The target was Mu-like prophage protein gp16, from Gammaproteobacteria.

Target sequence: MTATNPNPRRSLITKIHIARTQLGMDDESYRANLAHYGNGKTSSTDMTIPELETVLEAFKKLGFKPVKKPGKGRLSPSSKQGPQDERSAIRAIWIFMHRAGFINDGSETALNSWVQRMTAQQNGGAGINEVQWLRGEDAAKTLNSLKRWARRCLFEDLKKRGYEPHPQDSYAYLLKRWERINGAML

Starting minibinder: SDEAERFMEDFVRELIGFLHAGQDAEEGSEESRAVDEALDEFLDERLAMMEENFSAEEIVRRMDEALDNA

Modelled complex:
């Protein structure tokens, strides 16, 4: 009966995610199981309804048995170099905030002034004068501070647009939602 | 609690919204796939938070109830 489920495909996707959570699958195990049961596809969004049904049935059966992880070998992932990655992320977020209209000045000079102020507050001292000099814990804390600020801007902008973001939604999720709205005219 | 129940109600409401989004779009179309991807991202974000307040069984029950009634 089609009247009680306007989109059977999306209900299957939802149940697969709930089953993944119930089974405790990490991302690698999840993608491996999707590929195994779903004709090599690693995303439920690429699957047909019959493929989704096969995956869901398989996940239901796995709830009675231990789930093996894919053949990753449990090696520690290679670390990206912390300070360099974090500084690039800081610049990228700063540029985004300027393009989104959340800040008026996207220049490196403005970013450096903000970095100096944040690190001075964090460390109780003179602060670090330029983003390129951020290292280790200072880089991580500064990135987190910028993400919290960007998250607040995204949250408030989504509310202004008539959406209801959840107070616990992460920066990454709010950003994806914001971008879809601005790209899709939703 | 009232807060937890509102949290579940918000989840279900948004989920129903995804089920209705783009109802006129053909399966497999660019519009339909965009909604599917947004749903996938929503679930990845919210289910961890839902499990802090509700068992997976209760989440499935509420989802199934909403799907049957929507």
């Amino acid at each position: 009966m089609t009247a009680t489920n306007p989109n059977p495909r999306r209900s299957l996707i939802t149940k697969i995610h709930i089953a993944r959570t119930q089974l405790g699958m990490d991302d690698e195990s999840y993608r491996a199981n999707l590929a195994h049961y779903g004709n090599g596809k690693t995303s439920s969004t690429d699957m047909t309804i019959p493929e989704l049904e096969t995956v869901l049935e398989a996940f239901k059966k796995l709830g009675f048995k231990p789930v093996k992880k894919p053949g990753k070998g449990r090696l520690s992932p290679s670390s990206k170099q912390g300070p360099q990655d974090e500084r690039s992320a800081i610049r990228a977020i700063w540029i985004f905030m300027h393009r989104a209209g959340f800040i008026n000045d996207g220049s490196e000079t403005a970013l450096n002034s903000w970095v100096q102020r944040m690190t001075a507050q964090q460390n109780g001292g003179a602060g670090i004068n330029e983003v390129q000099w951020l290292r280790g814990e200072d880089a991580a804390k500064t990135l987190n501070s910028l993400k919290r600020w960007a998250r607040r801007c995204l949250f408030e902008d989504l509310k202004k647009r008539g959406y209801e973001p959840h107070p616990q939604d992460s920066y990454a999720y709010l950003l994806k939602r914001w971008e879809r709205i601005n790209g899709a005219m939703l | 609690s009232d807060e937890a129940e509102r949290f579940m109600e918000d989840f279900v409401r948004e989920l129903i919204g995804f089920l209705h989004a783009g109802q006129d779009a053909e399966e497999g179309s660019e519009e339909s796939r965009a909604v599917d991807e947004a749903l996938d991202e929503f679930l990845d974000e919210r289910l961890a938070m839902m499990e802090e307040n509700f068992s997976a069984e209760e989440i499935v029950r509420r989802m199934d109830e909403a799907l049957d009634n929507a």

Every structure and binding outcome here came from computation, not from experiment.

The first round, p.Leu19Ala/p.Glu41Ser, replaced a binder leucine resting against target Arg10 and a glutamate paired with target Arg180. Following these edits, predicted binding was about unchanged, and the starting design remained the current lead. The binder shifted, Ala19 only grazed target Asn7, and Ser41 found no steady partner, suggesting that neither old contact was essential.

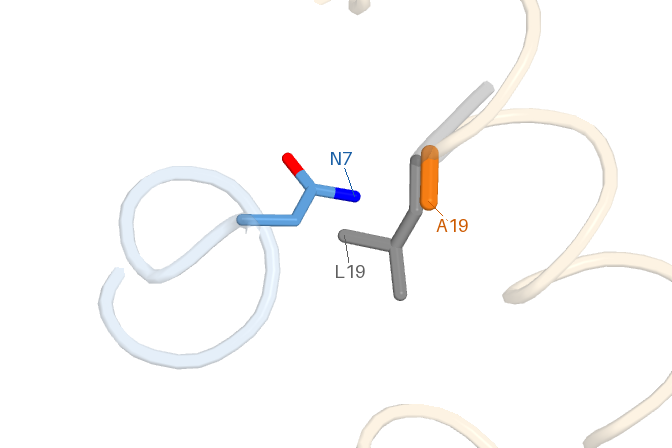
The p.Leu19Ala edit beside target Asn7, with the old side chain gray, the new one orange and target residues blue. These views use one predicted model apiece and draw its polar contacts as dashes; the description keeps to bonds found in a majority of the models.

Round two, p.Asp36His, changed an aspartate that formed salt bridges with target Arg9 and Arg10 and touched Thr45. With histidine in place, the binder was expected to bind worse. It could not be placed reliably, probably because a bulkier, mostly neutral ring could not complement the arginines as a carboxylate had.

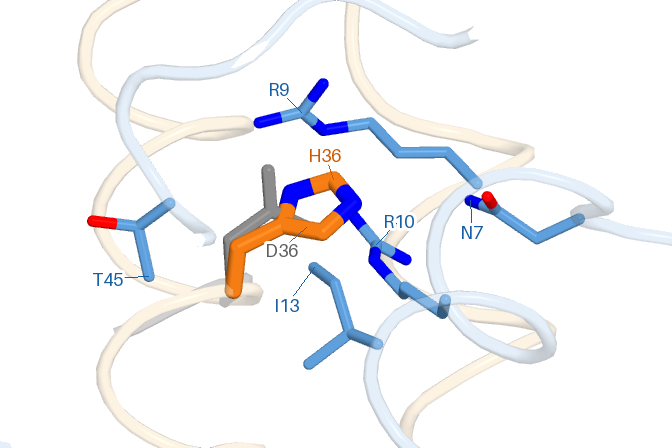
The p.Asp36His edit on the earlier pose, near target Arg9, Arg10 and Thr45.

In round three, p.Phe42Asp replaced a ring that only brushed target Tyr173. The variant was predicted to be less able to bind, and no dependable pose emerged. So faint a contact hardly explained this; the phenylalanine may have supported the binder's own fold.

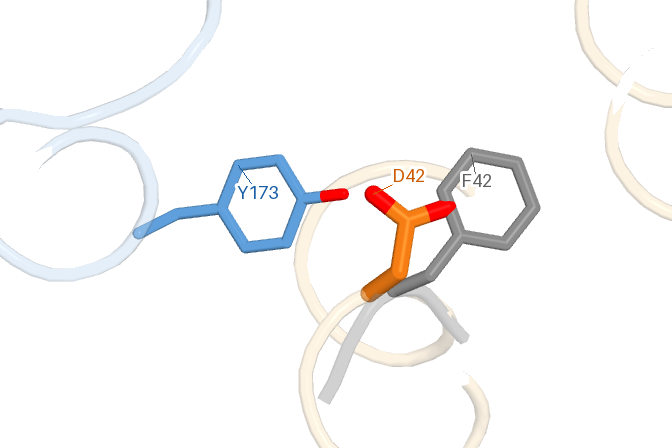
The p.Phe42Asp edit on the earlier pose, near target Tyr173.

Round four applied p.Leu15Ile to a leucine lying against target Thr14. The edit was predicted to be roughly neutral. The similarly hydrophobic isoleucine kept that contact, while binder Leu19 reached target Asn7 and binder Glu45 lost its hydrogen bonds to target Ser170.

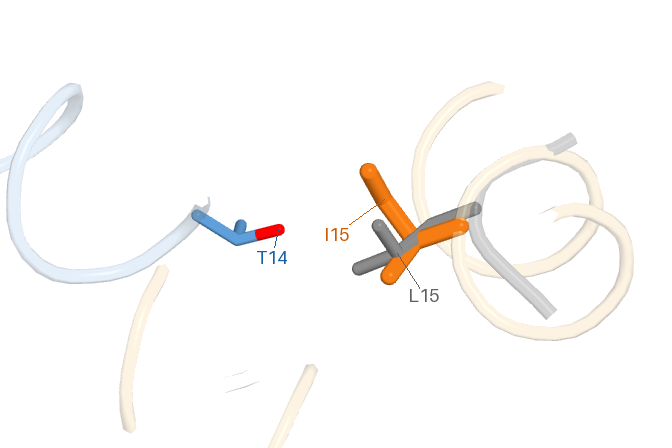
The p.Leu15Ile edit beside target Thr14.

Round five, p.Val60Ala, trimmed a third-helix valine that sat against target Ile18. The modelled complex showed improved binding, and this became the current lead. Ala60 met target Gln22, binder Asp40 hydrogen-bonded to target Ser44, and binder Asp44 paired with target Arg31, though close to the like-charged Asp27. The smaller side chain may have let the second helix settle better, despite some contacts lost elsewhere.

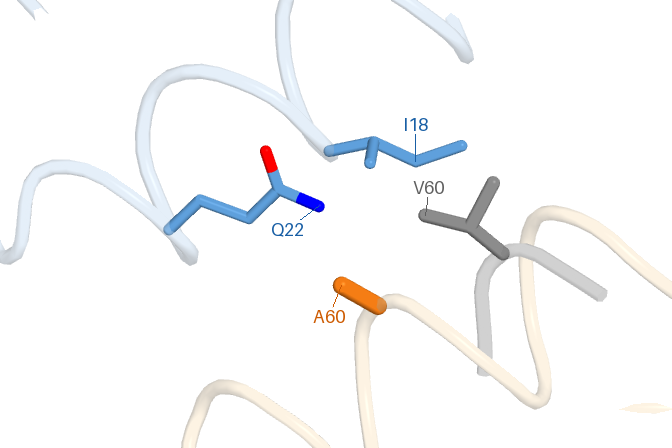
The p.Val60Ala edit with target Ile18 and Gln22.

In round six, p.Ser32Ala/p.Leu47Ile changed a serine skimming target Asn7 and Arg10 and a leucine against target His17. With both in place, the binder was expected to bind better, and both were carried forward. Ala32 stayed marginal, while Ile47 lay against target Thr21. Binder Leu19 gained a backbone hydrogen bond with target Asn7, and binder His20 engaged target Thr4 and Pro6. This hold on the target's N-terminal loop may have helped, but neither edit could be credited alone.

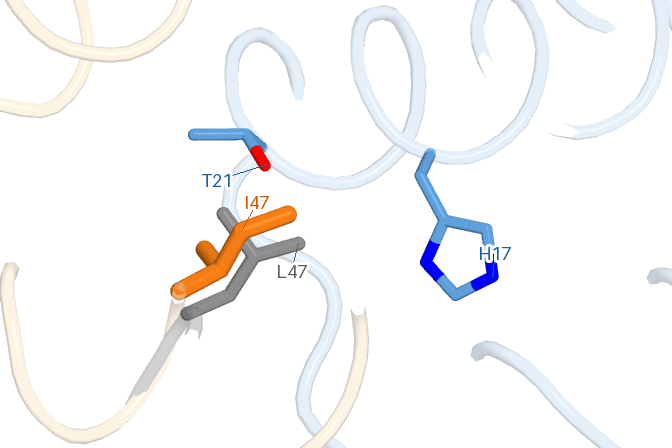
The p.Leu47Ile edit with target His17 and Thr21.

Round seven, p.Asp10Arg, reversed the charge of a binder residue with no stable target contact. The variant was predicted to be about as able to bind and was not kept. The arginine merely grazed target His166, so charge there probably mattered little.

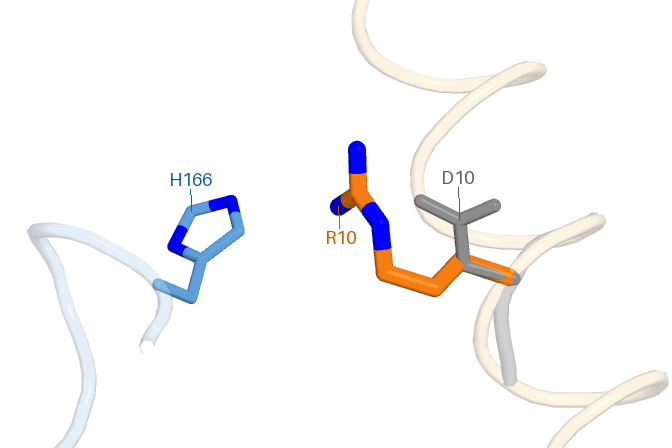
The p.Asp10Arg edit near target His166.

Round eight, p.Asp40Thr, replaced an aspartate that hydrogen-bonded to target His17 and Ser44 and touched Thr45. The edit was predicted to be detrimental. In a shifted pose, Thr40 bonded to target Ser44 and Thr45, leaving target His17 to binder Asp44. A hydroxyl apparently could not span His17 and Ser44 as the carboxylate had.

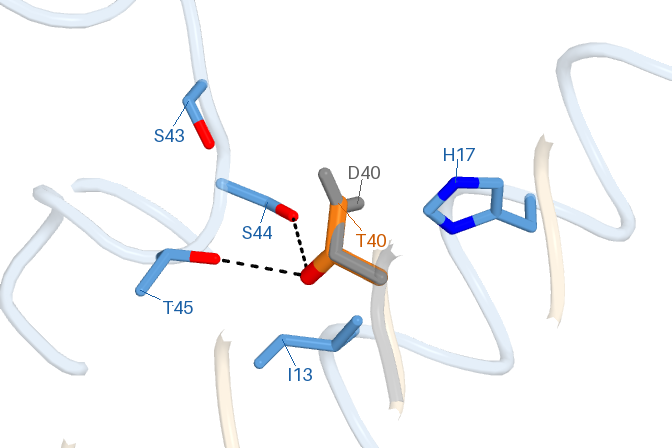
The p.Asp40Thr edit among target His17, Ser44 and Thr45.

In round nine, p.Arg13Met/p.Asp64Thr changed an arginine without a steady target partner and an aspartate just reaching target Ile18. Computed binding stayed about level, and the current lead stood. The pose moved, Thr64 met target Val67, and binder His20 lost its bond to target Thr4, perhaps an even trade. Met13 remained unengaged.

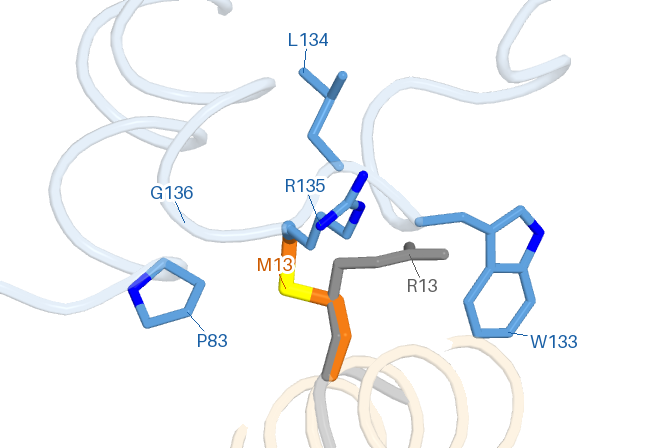
The p.Arg13Met edit with target Pro83, Trp133 and Arg135.

Round ten, p.Ile47Thr/p.Arg61Lys, altered the isoleucine against target Thr21 and an arginine with no lasting target contact. With these edits, the binder was expected to bind worse. Thr47 scarcely reached Thr21, and Lys61 stayed free. Lost hydrophobic packing plausibly outweighed new contacts with target Lys176 and Arg180, although the edits were not separated.

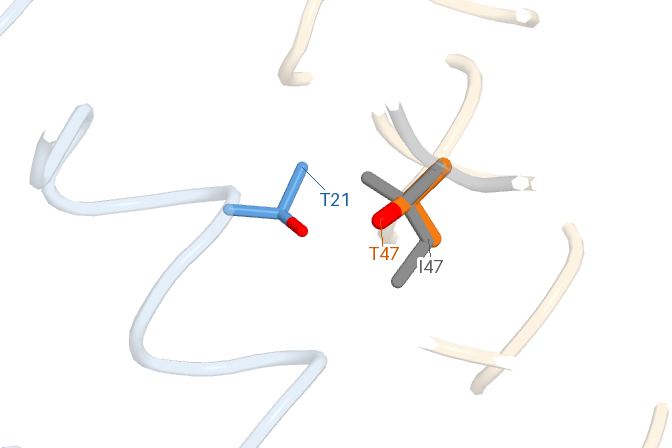
The p.Ile47Thr edit beside target Thr21.

Round eleven, p.Met63Val, shortened a methionine resting on target Ile18. The variant was modelled as about equally able to bind and was set aside. Valine still reached Ile18, suggesting that a smaller hydrophobic group sufficed, though the shifted binder lost contacts with target Thr4 and Asn7.

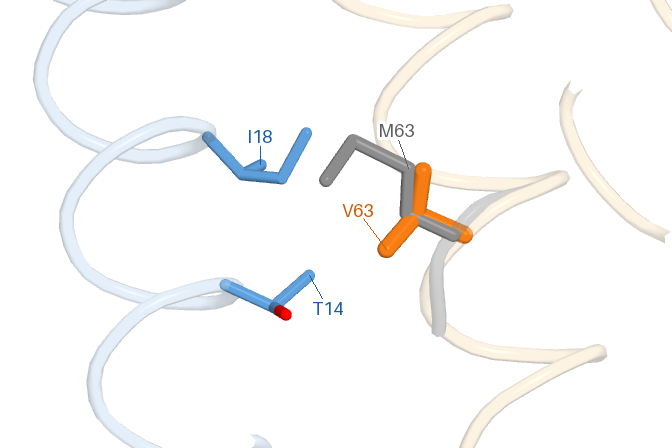
The p.Met63Val edit with target Thr14 and Ile18.

In round twelve, p.Asp40Asn/p.Ala60Ile changed the aspartate linking target His17 and Ser44 and the alanine against target Gln22. The pair was predicted to be strongly detrimental. Asn40 kept only His17, Ile60 pressed on target Lys15 and Ile18, and the displaced binder lost the salt bridge from its Asp44 to target Arg31. Both lost charge at 40 and added bulk at 60 fitted earlier results as possible causes.

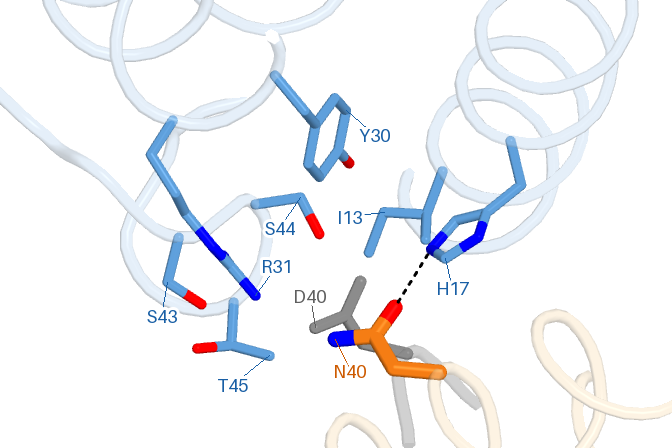
The p.Asp40Asn edit with target His17, Arg31 and Ser44.

Round thirteen, p.Val35Ile/p.Asp44Glu, enlarged a valine against target Arg10 and an aspartate paired with target Arg20 and Arg31, near Asp27. The complex showed improved predicted binding, and the variant became the current lead. Ile35 stayed on Arg10. Glu44 gave up Arg20, kept Arg31 and lay against target His17, still near Asp27, while binder Glu45 gained a salt bridge with target Lys176. The extra carbon at either position may have improved packing.

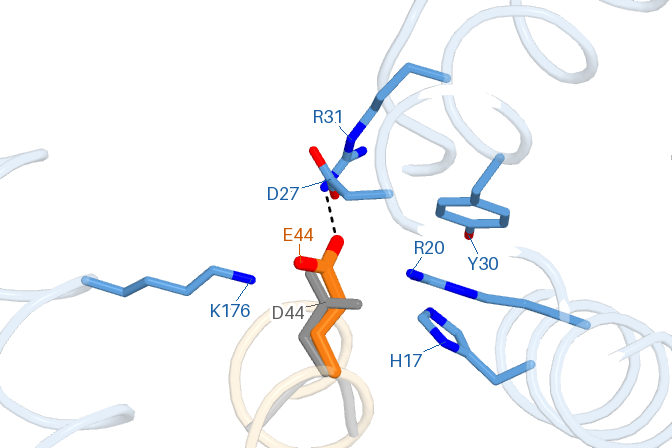
The p.Asp44Glu edit among target His17, Arg20, Asp27 and Arg31.

Round fourteen, p.Glu41Phe/p.Glu45Tyr, replaced a glutamate paired with target Arg180 and another that touched target Tyr173 and paired with Lys176. With the aromatics in place, the binder was expected to bind far worse. Its placement became uncertain, possibly because large neutral rings suited this basic patch poorly.

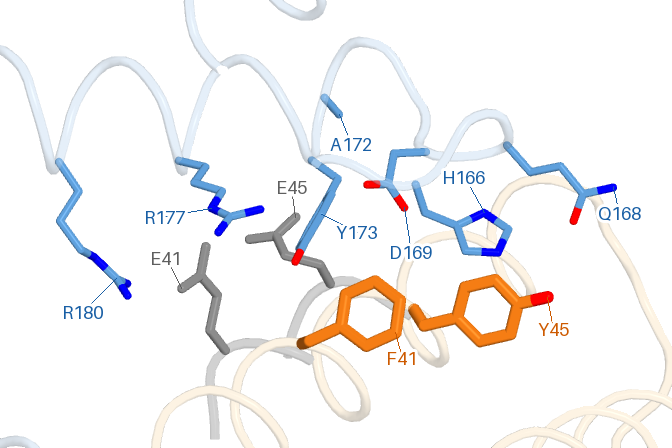
The p.Glu41Phe/p.Glu45Tyr edits on the earlier pose, near target Tyr173 and Arg180.

In round fifteen, p.Glu45Ala/p.Arg46Tyr removed the glutamate paired with target Lys176 and an arginine paired with target Asp169. The variant was predicted to be far less able to bind, and yielded no trustworthy pose. Losing Glu45 was common to this round and the previous one, making it a plausible but unisolated cause.

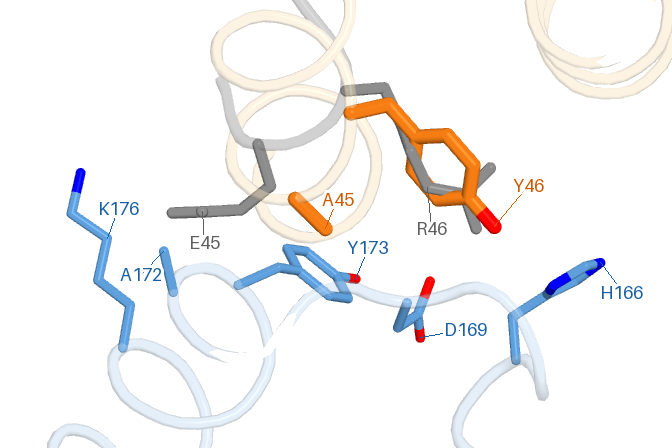
The p.Glu45Ala/p.Arg46Tyr edits on the earlier pose, near target Asp169, Tyr173 and Lys176.

Round sixteen, p.Arg13Glu, reversed a charge that had no steady partner on the target. The edit was predicted to be about neutral and was not retained. Glu13 found no partner either, but the pose moved and binder Glu41, Glu45 and Arg46 lost their salt bridges. The contacts did not explain why this cost so little.

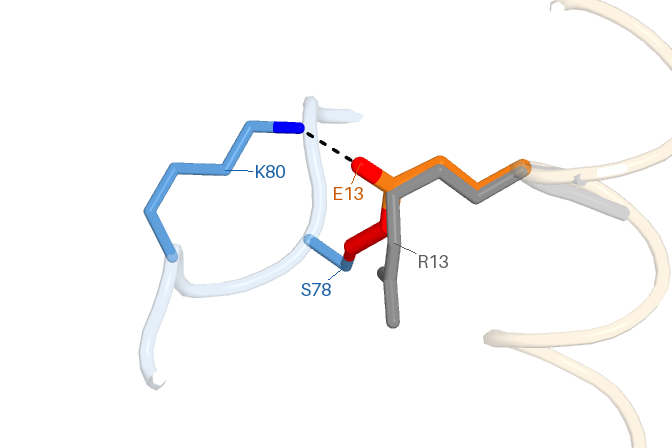
The p.Arg13Glu edit with target Ser78 and Lys80.

Round seventeen, p.Ala56Pro, changed an alanine against target Thr21. Modelled binding was essentially unchanged, leaving the current lead in place. Pro56 kept the contact, perhaps tolerated because it lay near the start of its helix. The pose shifted and the same salt bridges disappeared, again suggesting that they were not indispensable.

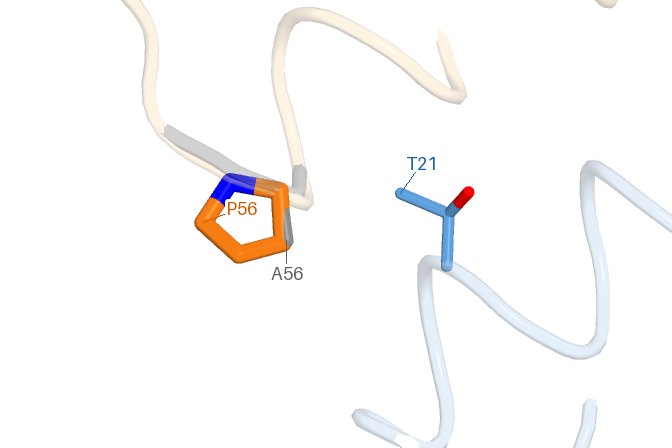
The p.Ala56Pro edit beside target Thr21.

The best design came from round thirteen and carried p.Ser32Ala/p.Val35Ile/p.Asp44Glu/p.Leu47Ile/p.Val60Ala. It was predicted to bind far better than the start, with a confidently modelled interface.

Final sequence: SDEAERFMEDFVRELIGFLHAGQDAEEGSEEARAIDEALDEFLEERIAMMEENFSAEEIARRMDEALDNA

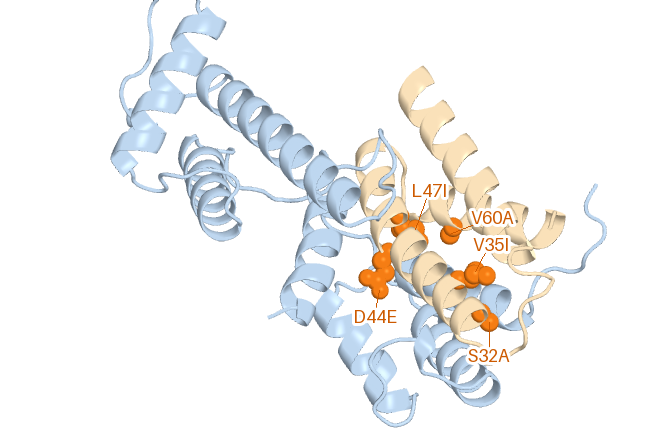
The final complex, with the target pale blue, the binder pale orange and side chains that differ from the start as orange spheres.

The predictions favored an acidic second helix on the binder: Asp36 facing target Arg9 and Arg10, Asp40 linking target His17 and Ser44, and Glu44 reaching target Arg31. Around these they favored hydrophobic side chains, with Ile35 on target Arg10, leucine or isoleucine at 15 on target Thr14, methionine or valine at 63 on target Ile18, and a small alanine at 60 by target Gln22. Ala32, Ile35, Glu44 and Ile47 were supported only through paired edits. Binder Leu19 and His20 held the target's N-terminal loop, although that hold could loosen at little predicted cost.

The predictions argued against replacing binder Asp36 or Asp40, or putting aspartate at 42. On paired evidence, they also disfavored threonine at 47, bulk at 60, and trading the charged group at 41, 45 and 46 for aromatics or alanine, even though its salt bridges could lapse in other poses.